# A nanobody against a winged helix-turn-helix protein

The target is a winged helix-turn-helix domain-containing protein from Sphingobacteriales bacterium UPWRP_1.

Target sequence: MAKTATGVILMDFMFRQCTPLSITEIADALATEGAAIDRRTIAAHVSSLCHDYPDRCSVQQCKHQYRRLPVKKYFFYPEIKKCPQT

The site follows the target's helix from Ala5 to Arg16 and extends to the segments around Gly34, Tyr53 and Glu79. The binder is a nanobody of 122 residues, numbered sequentially rather than by an antibody scheme.

Starting binder: QVQLVESGGGSVQAGGSLRLSCAASGSNVENFVFGWYRQAPGKQRELVAAIASDGDTLYADFVKGRFTISRDNAKNTVYLQMNSLKPEDTAVYYCKALYSPRSRPAILEFYWGQGTQVTVSS

In silico complex, binder last:
Amino acid sequence: MAKTATGVILMDFMFRQCTPLSITEIADALATEGAAIDRRTIAAHVSSLCHDYPDRCSVQQCKHQYRRLPVKKYFFYPEIKKCPQT
Amino acid sequence: QVQLVESGGGSVQAGGSLRLSCAASGSNVENFVFGWYRQAPGKQRELVAAIASDGDTLYADFVKGRFTISRDNAKNTVYLQMNSLKPEDTAVYYCKALYSPRSRPAILEFYWGQGTQVTVSS
Repeated sequence: MAKTATGVILMDFMFRQCTPLSITEIADALATEGAAIDRRTIAAHVSSLCHDYPDRCSVQQCKHQYRRLPVKKYFFYPEIKKCPQT
Repeated sequence: QVQLVESGGGSVQAGGSLRLSCAASGSNVENFVFGWYRQAPGKQRELVAAIASDGDTLYADFVKGRFTISRDNAKNTVYLQMNSLKPEDTAVYYCKALYSPRSRPAILEFYWGQGTQVTVSS
């Protein structure tokens, strides 16, 4: 899964992030960067990354002010990298 | 280590075509995913298209139908055929190479080219 064009582009995006993001936030940010990938595909790739790299994946369940159910947010620990905007 | 050399940029009238090339050299380049990105002045760099080693592709929505990414694995060269160019396509175009080995901790190895200017006149 992570070896497709979509999977590698998503991994590159996730490794550049400095804060946890929901699937919706990931989809919106990727679309801003040109990579319009549907949410189901993103969720599948993120889940696969978390399975493959459990020691690097942080999954948080955050209460959303406007939703009844918690929202999952995902963060991958970068290896000694600056945030994307220096 | 991997080096990327872009070529094929230049000036063209609206409606014209250009073909960008990205020649990759270095170890393991046949297993890399390659992407074309562009950055117009004052704008964020954005994905144009990407291609995996097996030919799997991803295109930005704004590109659909006008640009085609391809790769020649024998030459380790990636191409972006750009047709029906518009003034809004004016940007520096960058090649990026990406590889994620199966390792712990997870590693994403990547390299950028220096970029090639594309200018589209009305």

All structures and binding outcomes here come from computation, not measurement. Each step modifies the best design so far and is judged against it.

## CDR3 beside the target's Asp12

Step 1. Replacing the binder's Phe110 with Arg is predicted to be favorable for binding. Phe only grazes the target's Asp12, whereas Arg packs against it, forms a salt bridge and hydrogen-bonds to its backbone. This pairing probably outweighs the nearby positive charge of the target's Arg16 and the contact lost between binder Leu108 and target Phe15. Arg110 is carried forward.

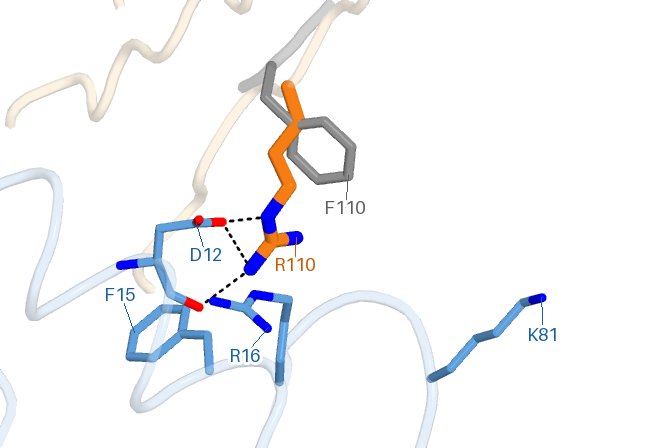
Phe110 to Arg near Asp12, Phe15 and Arg16, with the old side chain gray, the new one orange and target residues blue. These views use one predicted model apiece and draw its polar contacts as dashes; the discussion ignores those that don't recur across predictions.

Step 2. Changing binder Leu98 to Ile leaves the predicted hold neither tighter nor looser. Both isomers rest on the target's Val8 and Asp12, which suggests that the position of the branch matters little. Leu stays.

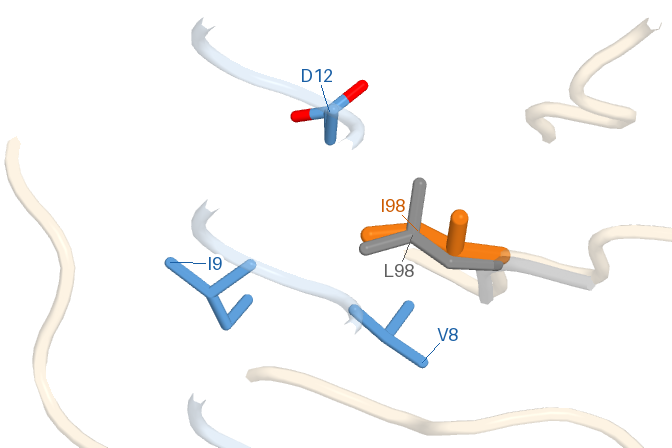
Leu98 to Ile, with the target's Val8, Ile9 and Asp12.

## CDR2 and CDR3 across the site

Step 3. Compared with the best design so far, the Asp56 to Trp variant ranks far lower for predicted binding. Asp56, in the binder's CDR2, lies against the target's Thr4 and hydrogen-bonds to the backbone of Ala5. Aspartate suits the start of a helix, where backbone NH groups lack partners. Trp cannot accept such a bond, but the variant has no reliable modelled pose, so its contacts are unknown. Asp stays.

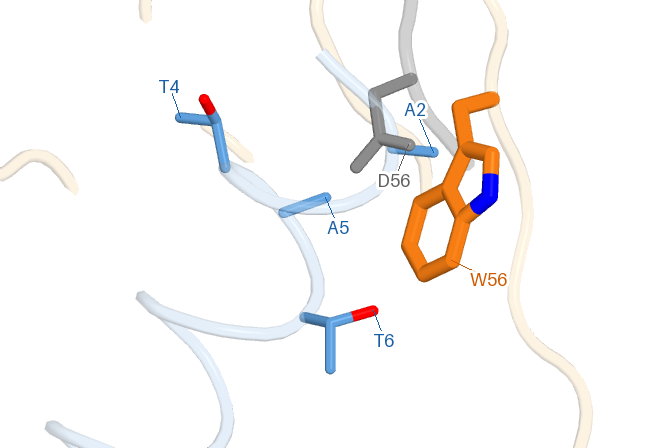
Asp56 to Trp, with the target's Thr4, Ala5 and Thr6.

Step 4. The form with Ala106 to Val and Leu108 to Arg, both in CDR3, is expected to perform far worse against the target. Position 106 leaves the target's Phe15 and Tyr53 for Glu79, and position 108 leaves Asp12 to form a salt bridge with Glu79. The new charge pair apparently cannot make up for the rearranged packing, though neither replacement can be blamed alone. Both are dropped.

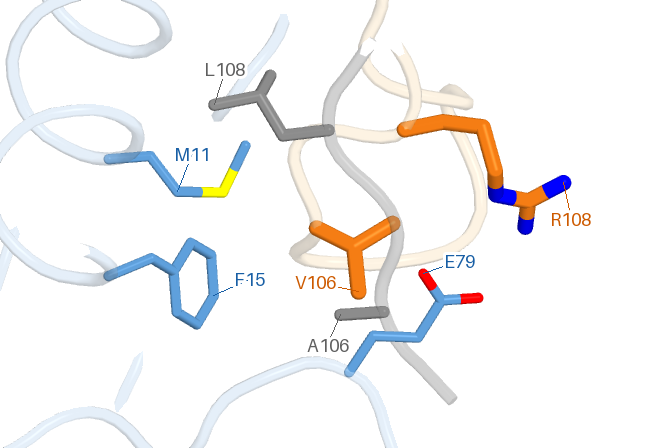
Ala106 to Val and Leu108 to Arg near the target's Met11, Phe15 and Glu79, with the old binder overlaid on the new pose.

Step 5. Binder Leu98 to Phe has essentially no predicted effect on binding. The ring keeps the target's Val8 and Asp12 and also reaches Ile9, while other CDR3 contacts come and go. The position seems to accept several hydrophobic shapes without rewarding extra bulk. Leu remains.

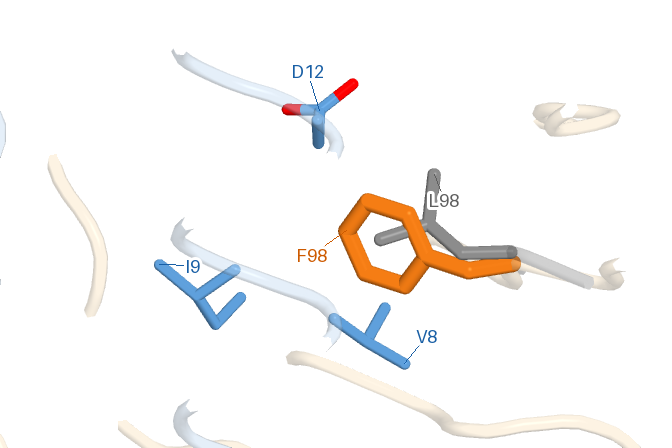
Leu98 to Phe, with the target's Val8, Ile9 and Asp12.

## The middle of CDR3

Step 6. With binder Pro105 changed to Asp, the modelled hold is about as tight as before. Pro packs against the target's Arg56 and Glu79, while Asp finds no lasting partner. Those contacts therefore seem to contribute little. The replacement is not kept.

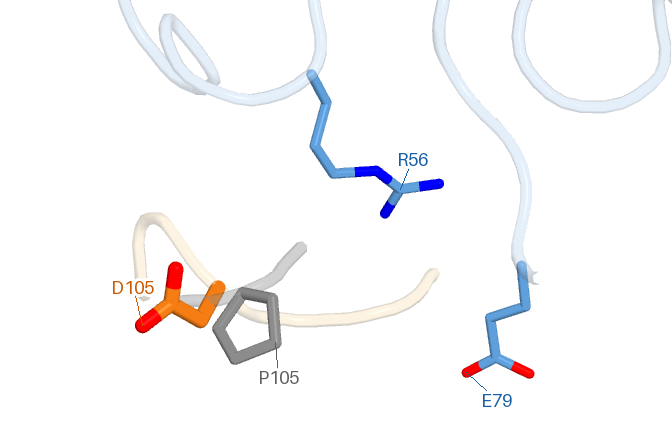
Pro105 to Asp, with the target's Arg56 and Glu79.

Step 7. The Ala106 to Ser variant ranks level with the best design so far in predicted binding. Like Ala, Ser touches the target's Tyr53, but it gives up Phe15 and adds hydrogen bonds to Asp55 and, through backbone, Arg56. Such bonds replace bonds to water, which may explain why they bring no net gain. Ala stays.

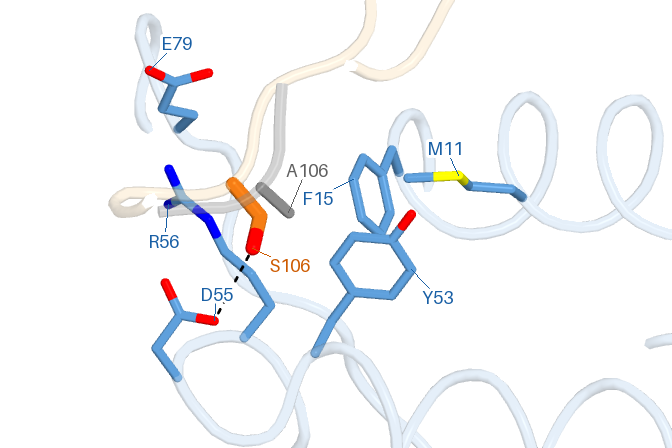
Ala106 to Ser, with the target's Phe15, Tyr53, Asp55 and Arg56.

Step 8. The binder with Arg102 to Gly is predicted to perform on a par with the best design so far. Arg has no persistent contact with the target, and Gly merely brushes its Tyr53, so there is probably little to lose here. Arg is retained.

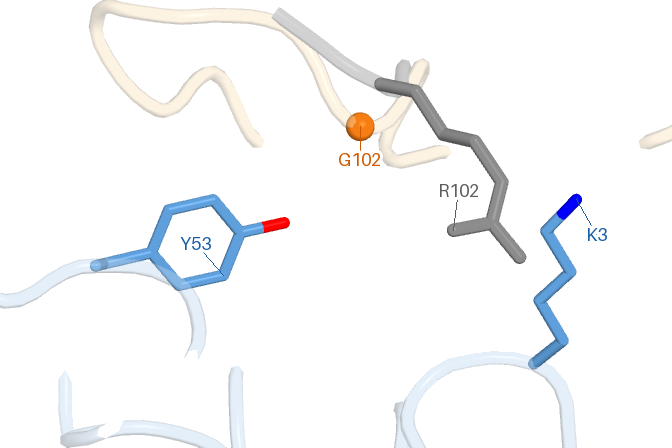
Arg102 to Gly, with the target's Lys3 and Tyr53.

## CDR2 and CDR3 along the helix

Step 9. Binder Asp56 to Val is predicted to be strongly unfavorable. Val loses both the packing on the target's Thr4 and the hydrogen bond to Ala5, and binder Ala50 and Leu58 come away from target Ile9. Since the much larger Trp also fares badly, the missing hydrogen-bond acceptor is a likelier explanation than size alone. Asp stays.

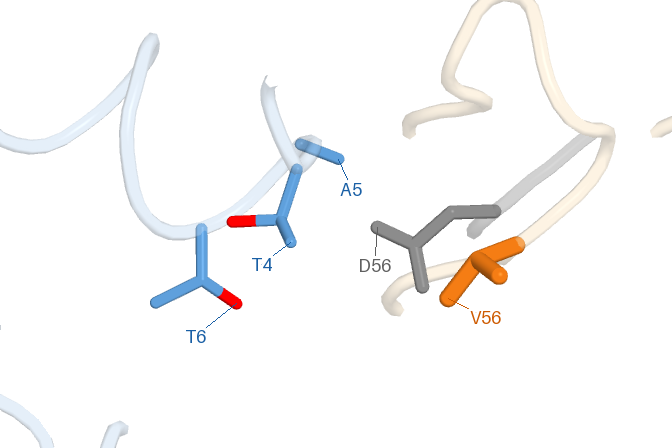
Asp56 to Val, with the target's Thr4, Ala5 and Thr6.

Step 10. Changing binder Pro105 to Gly and Leu108 to Val loosens the predicted hold. Gly leaves the target's Arg56 and Glu79 and only skims Tyr53. Val keeps Asp12, adding Met11 and a backbone hydrogen bond to Glu79. The contacts do not clearly explain the decline; a more flexible loop could contribute, but the replacements' effects cannot be separated. Neither is kept.

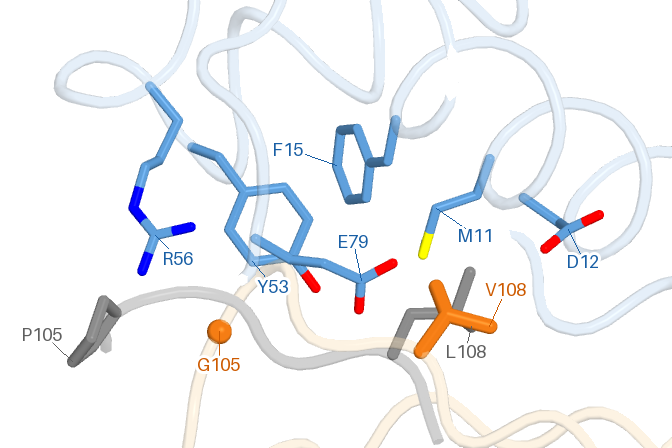
Pro105 to Gly and Leu108 to Val, with the target's Met11, Asp12, Tyr53, Arg56 and Glu79.

Step 11. Set against the best design so far, the Ala50 to Pro variant ranks lower for computed binding. Pro keeps this CDR2 position on the target's Ile9 and adds Ala5, but binder Leu58 loses Ile9. Proline lacks a backbone NH and may distort the strand that presents these side chains. Ala stays.

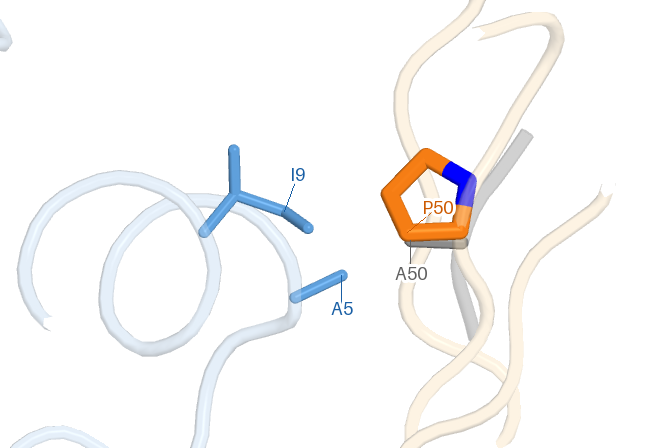
Ala50 to Pro, with the target's Ala5 and Ile9.

## CDR3 between the helix and the target's loops

Step 12. The form with binder Ser100 to Pro and Ile107 to Pro is expected to perform better against the target. Pro100 keeps the target's Met11 and adds Lys3, while Pro107 retains only a trace of Ile's contact with Glu79. The binder's existing Pro101 takes over from Ala106 on target Phe15 and Tyr53. Prolines restrict the backbone and may steady the loop in this arrangement, though the credit belongs to the pair. Both are carried forward.

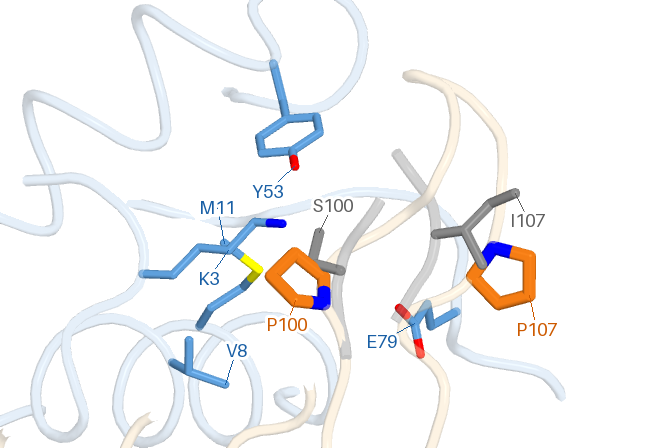
Ser100 to Pro and Ile107 to Pro, with the target's Lys3, Met11, Tyr53 and Glu79.

Step 13. Binder Pro105 to Asn together with Leu108 to Asn is predicted to be unfavorable. Pro105 now has no stable contact, and Asn there barely reaches the target's Arg56. Leu108 covers the target's Met11, Asp12 and Phe15; Asn keeps Phe15 and hydrogen-bonds to Asp12 but loses Met11. Binder Arg110 also loses its bond to the Asp12 backbone. A polar group may suit this largely hydrophobic patch poorly, although position 108 is not tested alone. Both are dropped.

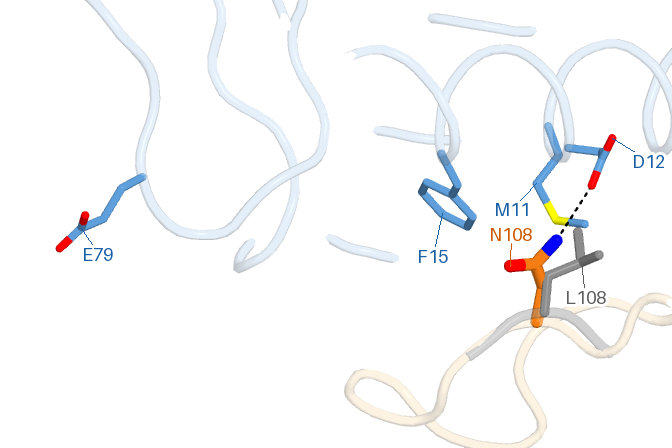
Leu108 to Asn, with the target's Met11, Asp12 and Phe15.

Step 14. With binder Leu108 changed to Phe and Arg110 to Ala, the modelled hold is looser. Phe covers the same target residues as Leu, but Ala gives up Arg's salt bridge and hydrogen bond to Asp12 and its packing on Arg16. That loss is the likelier cause, though Phe may share responsibility. Neither is kept.

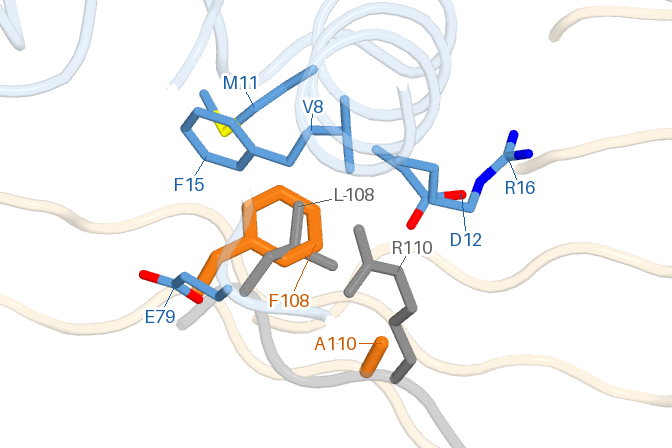
Leu108 to Phe and Arg110 to Ala, with the target's Met11, Asp12, Phe15 and Arg16.

Step 15. The variant with binder Pro107 to Ile and Arg110 to Met ranks below the best design so far for predicted binding. Position 107 trades a faint contact with the target's Glu79 for one with Arg56. Met, long but uncharged, only grazes Asp12, and binder Pro101 and Leu108 both lose target Phe15. This again fits a need for charge at 110, but removing the proline may also matter. Both are discarded.

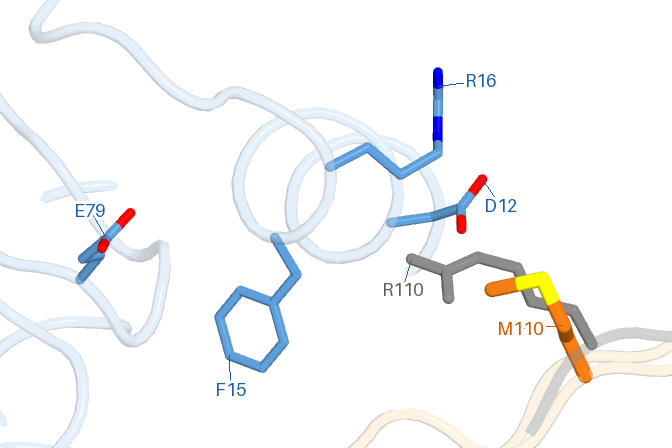
Arg110 to Met, with the target's Asp12, Phe15 and Arg16.

Step 16. The binder with Arg104 to Ser is predicted to perform about as well as the best design so far. Packing on the target's Pro54 gives way to a backbone hydrogen bond with Arg56, apparently an even exchange. Arg stays.

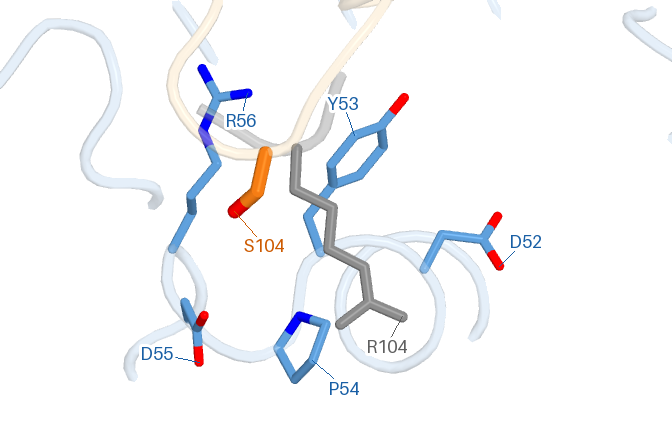
Arg104 to Ser, with the target's Pro54 and Arg56.

## The whole interface

The best design overall comes from step 12 and carries Ser100 to Pro, Ile107 to Pro and Phe110 to Arg. Its predicted binding is far better than that of the starting binder, and its interface is modelled with moderate confidence.

Final binder: QVQLVESGGGSVQAGGSLRLSCAASGSNVENFVFGWYRQAPGKQRELVAAIASDGDTLYADFVKGRFTISRDNAKNTVYLQMNSLKPEDTAVYYCKALYPPRSRPAPLERYWGQGTQVTVSS

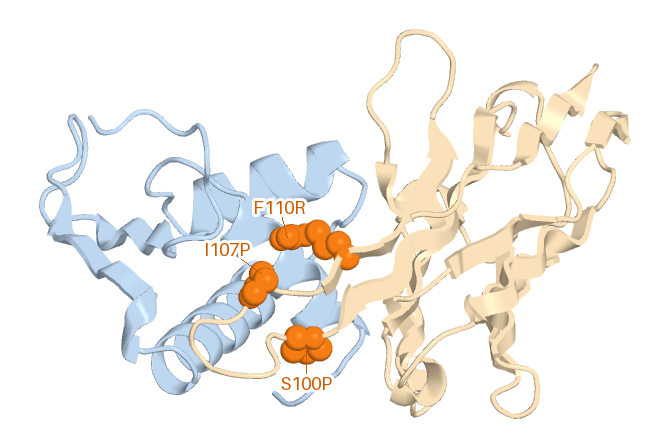
The final complex, with the target pale blue, the binder pale orange and the side chains that differ from the start as orange spheres.

The predictions favor a polar anchor toward each end of the target's helix: binder Asp56 accepting a hydrogen bond from the Ala5 backbone, and binder Arg110 joining Lys96 in pairing with target Asp12.

Between these anchors, they favor hydrophobic cover. Binder Val33 and Leu98 rest on target Val8, with Ile or Phe also tolerated at 98. Binder Leu47, Ala50 and Leu58 meet Ile9, and Leu108 spans Met11 and Phe15. Prolines at 100 and 107 are favored together, with Pro101 lying against the target's Phe15 and Tyr53. Binder positions 102, 104, 105 and 106 each tolerate the single replacement tried, without gain.

The predictions argue against hydrophobic residues at binder position 56, proline at 50 and uncharged side chains at 110. They also counsel caution in replacing Leu108, although it is only ever changed alongside another residue.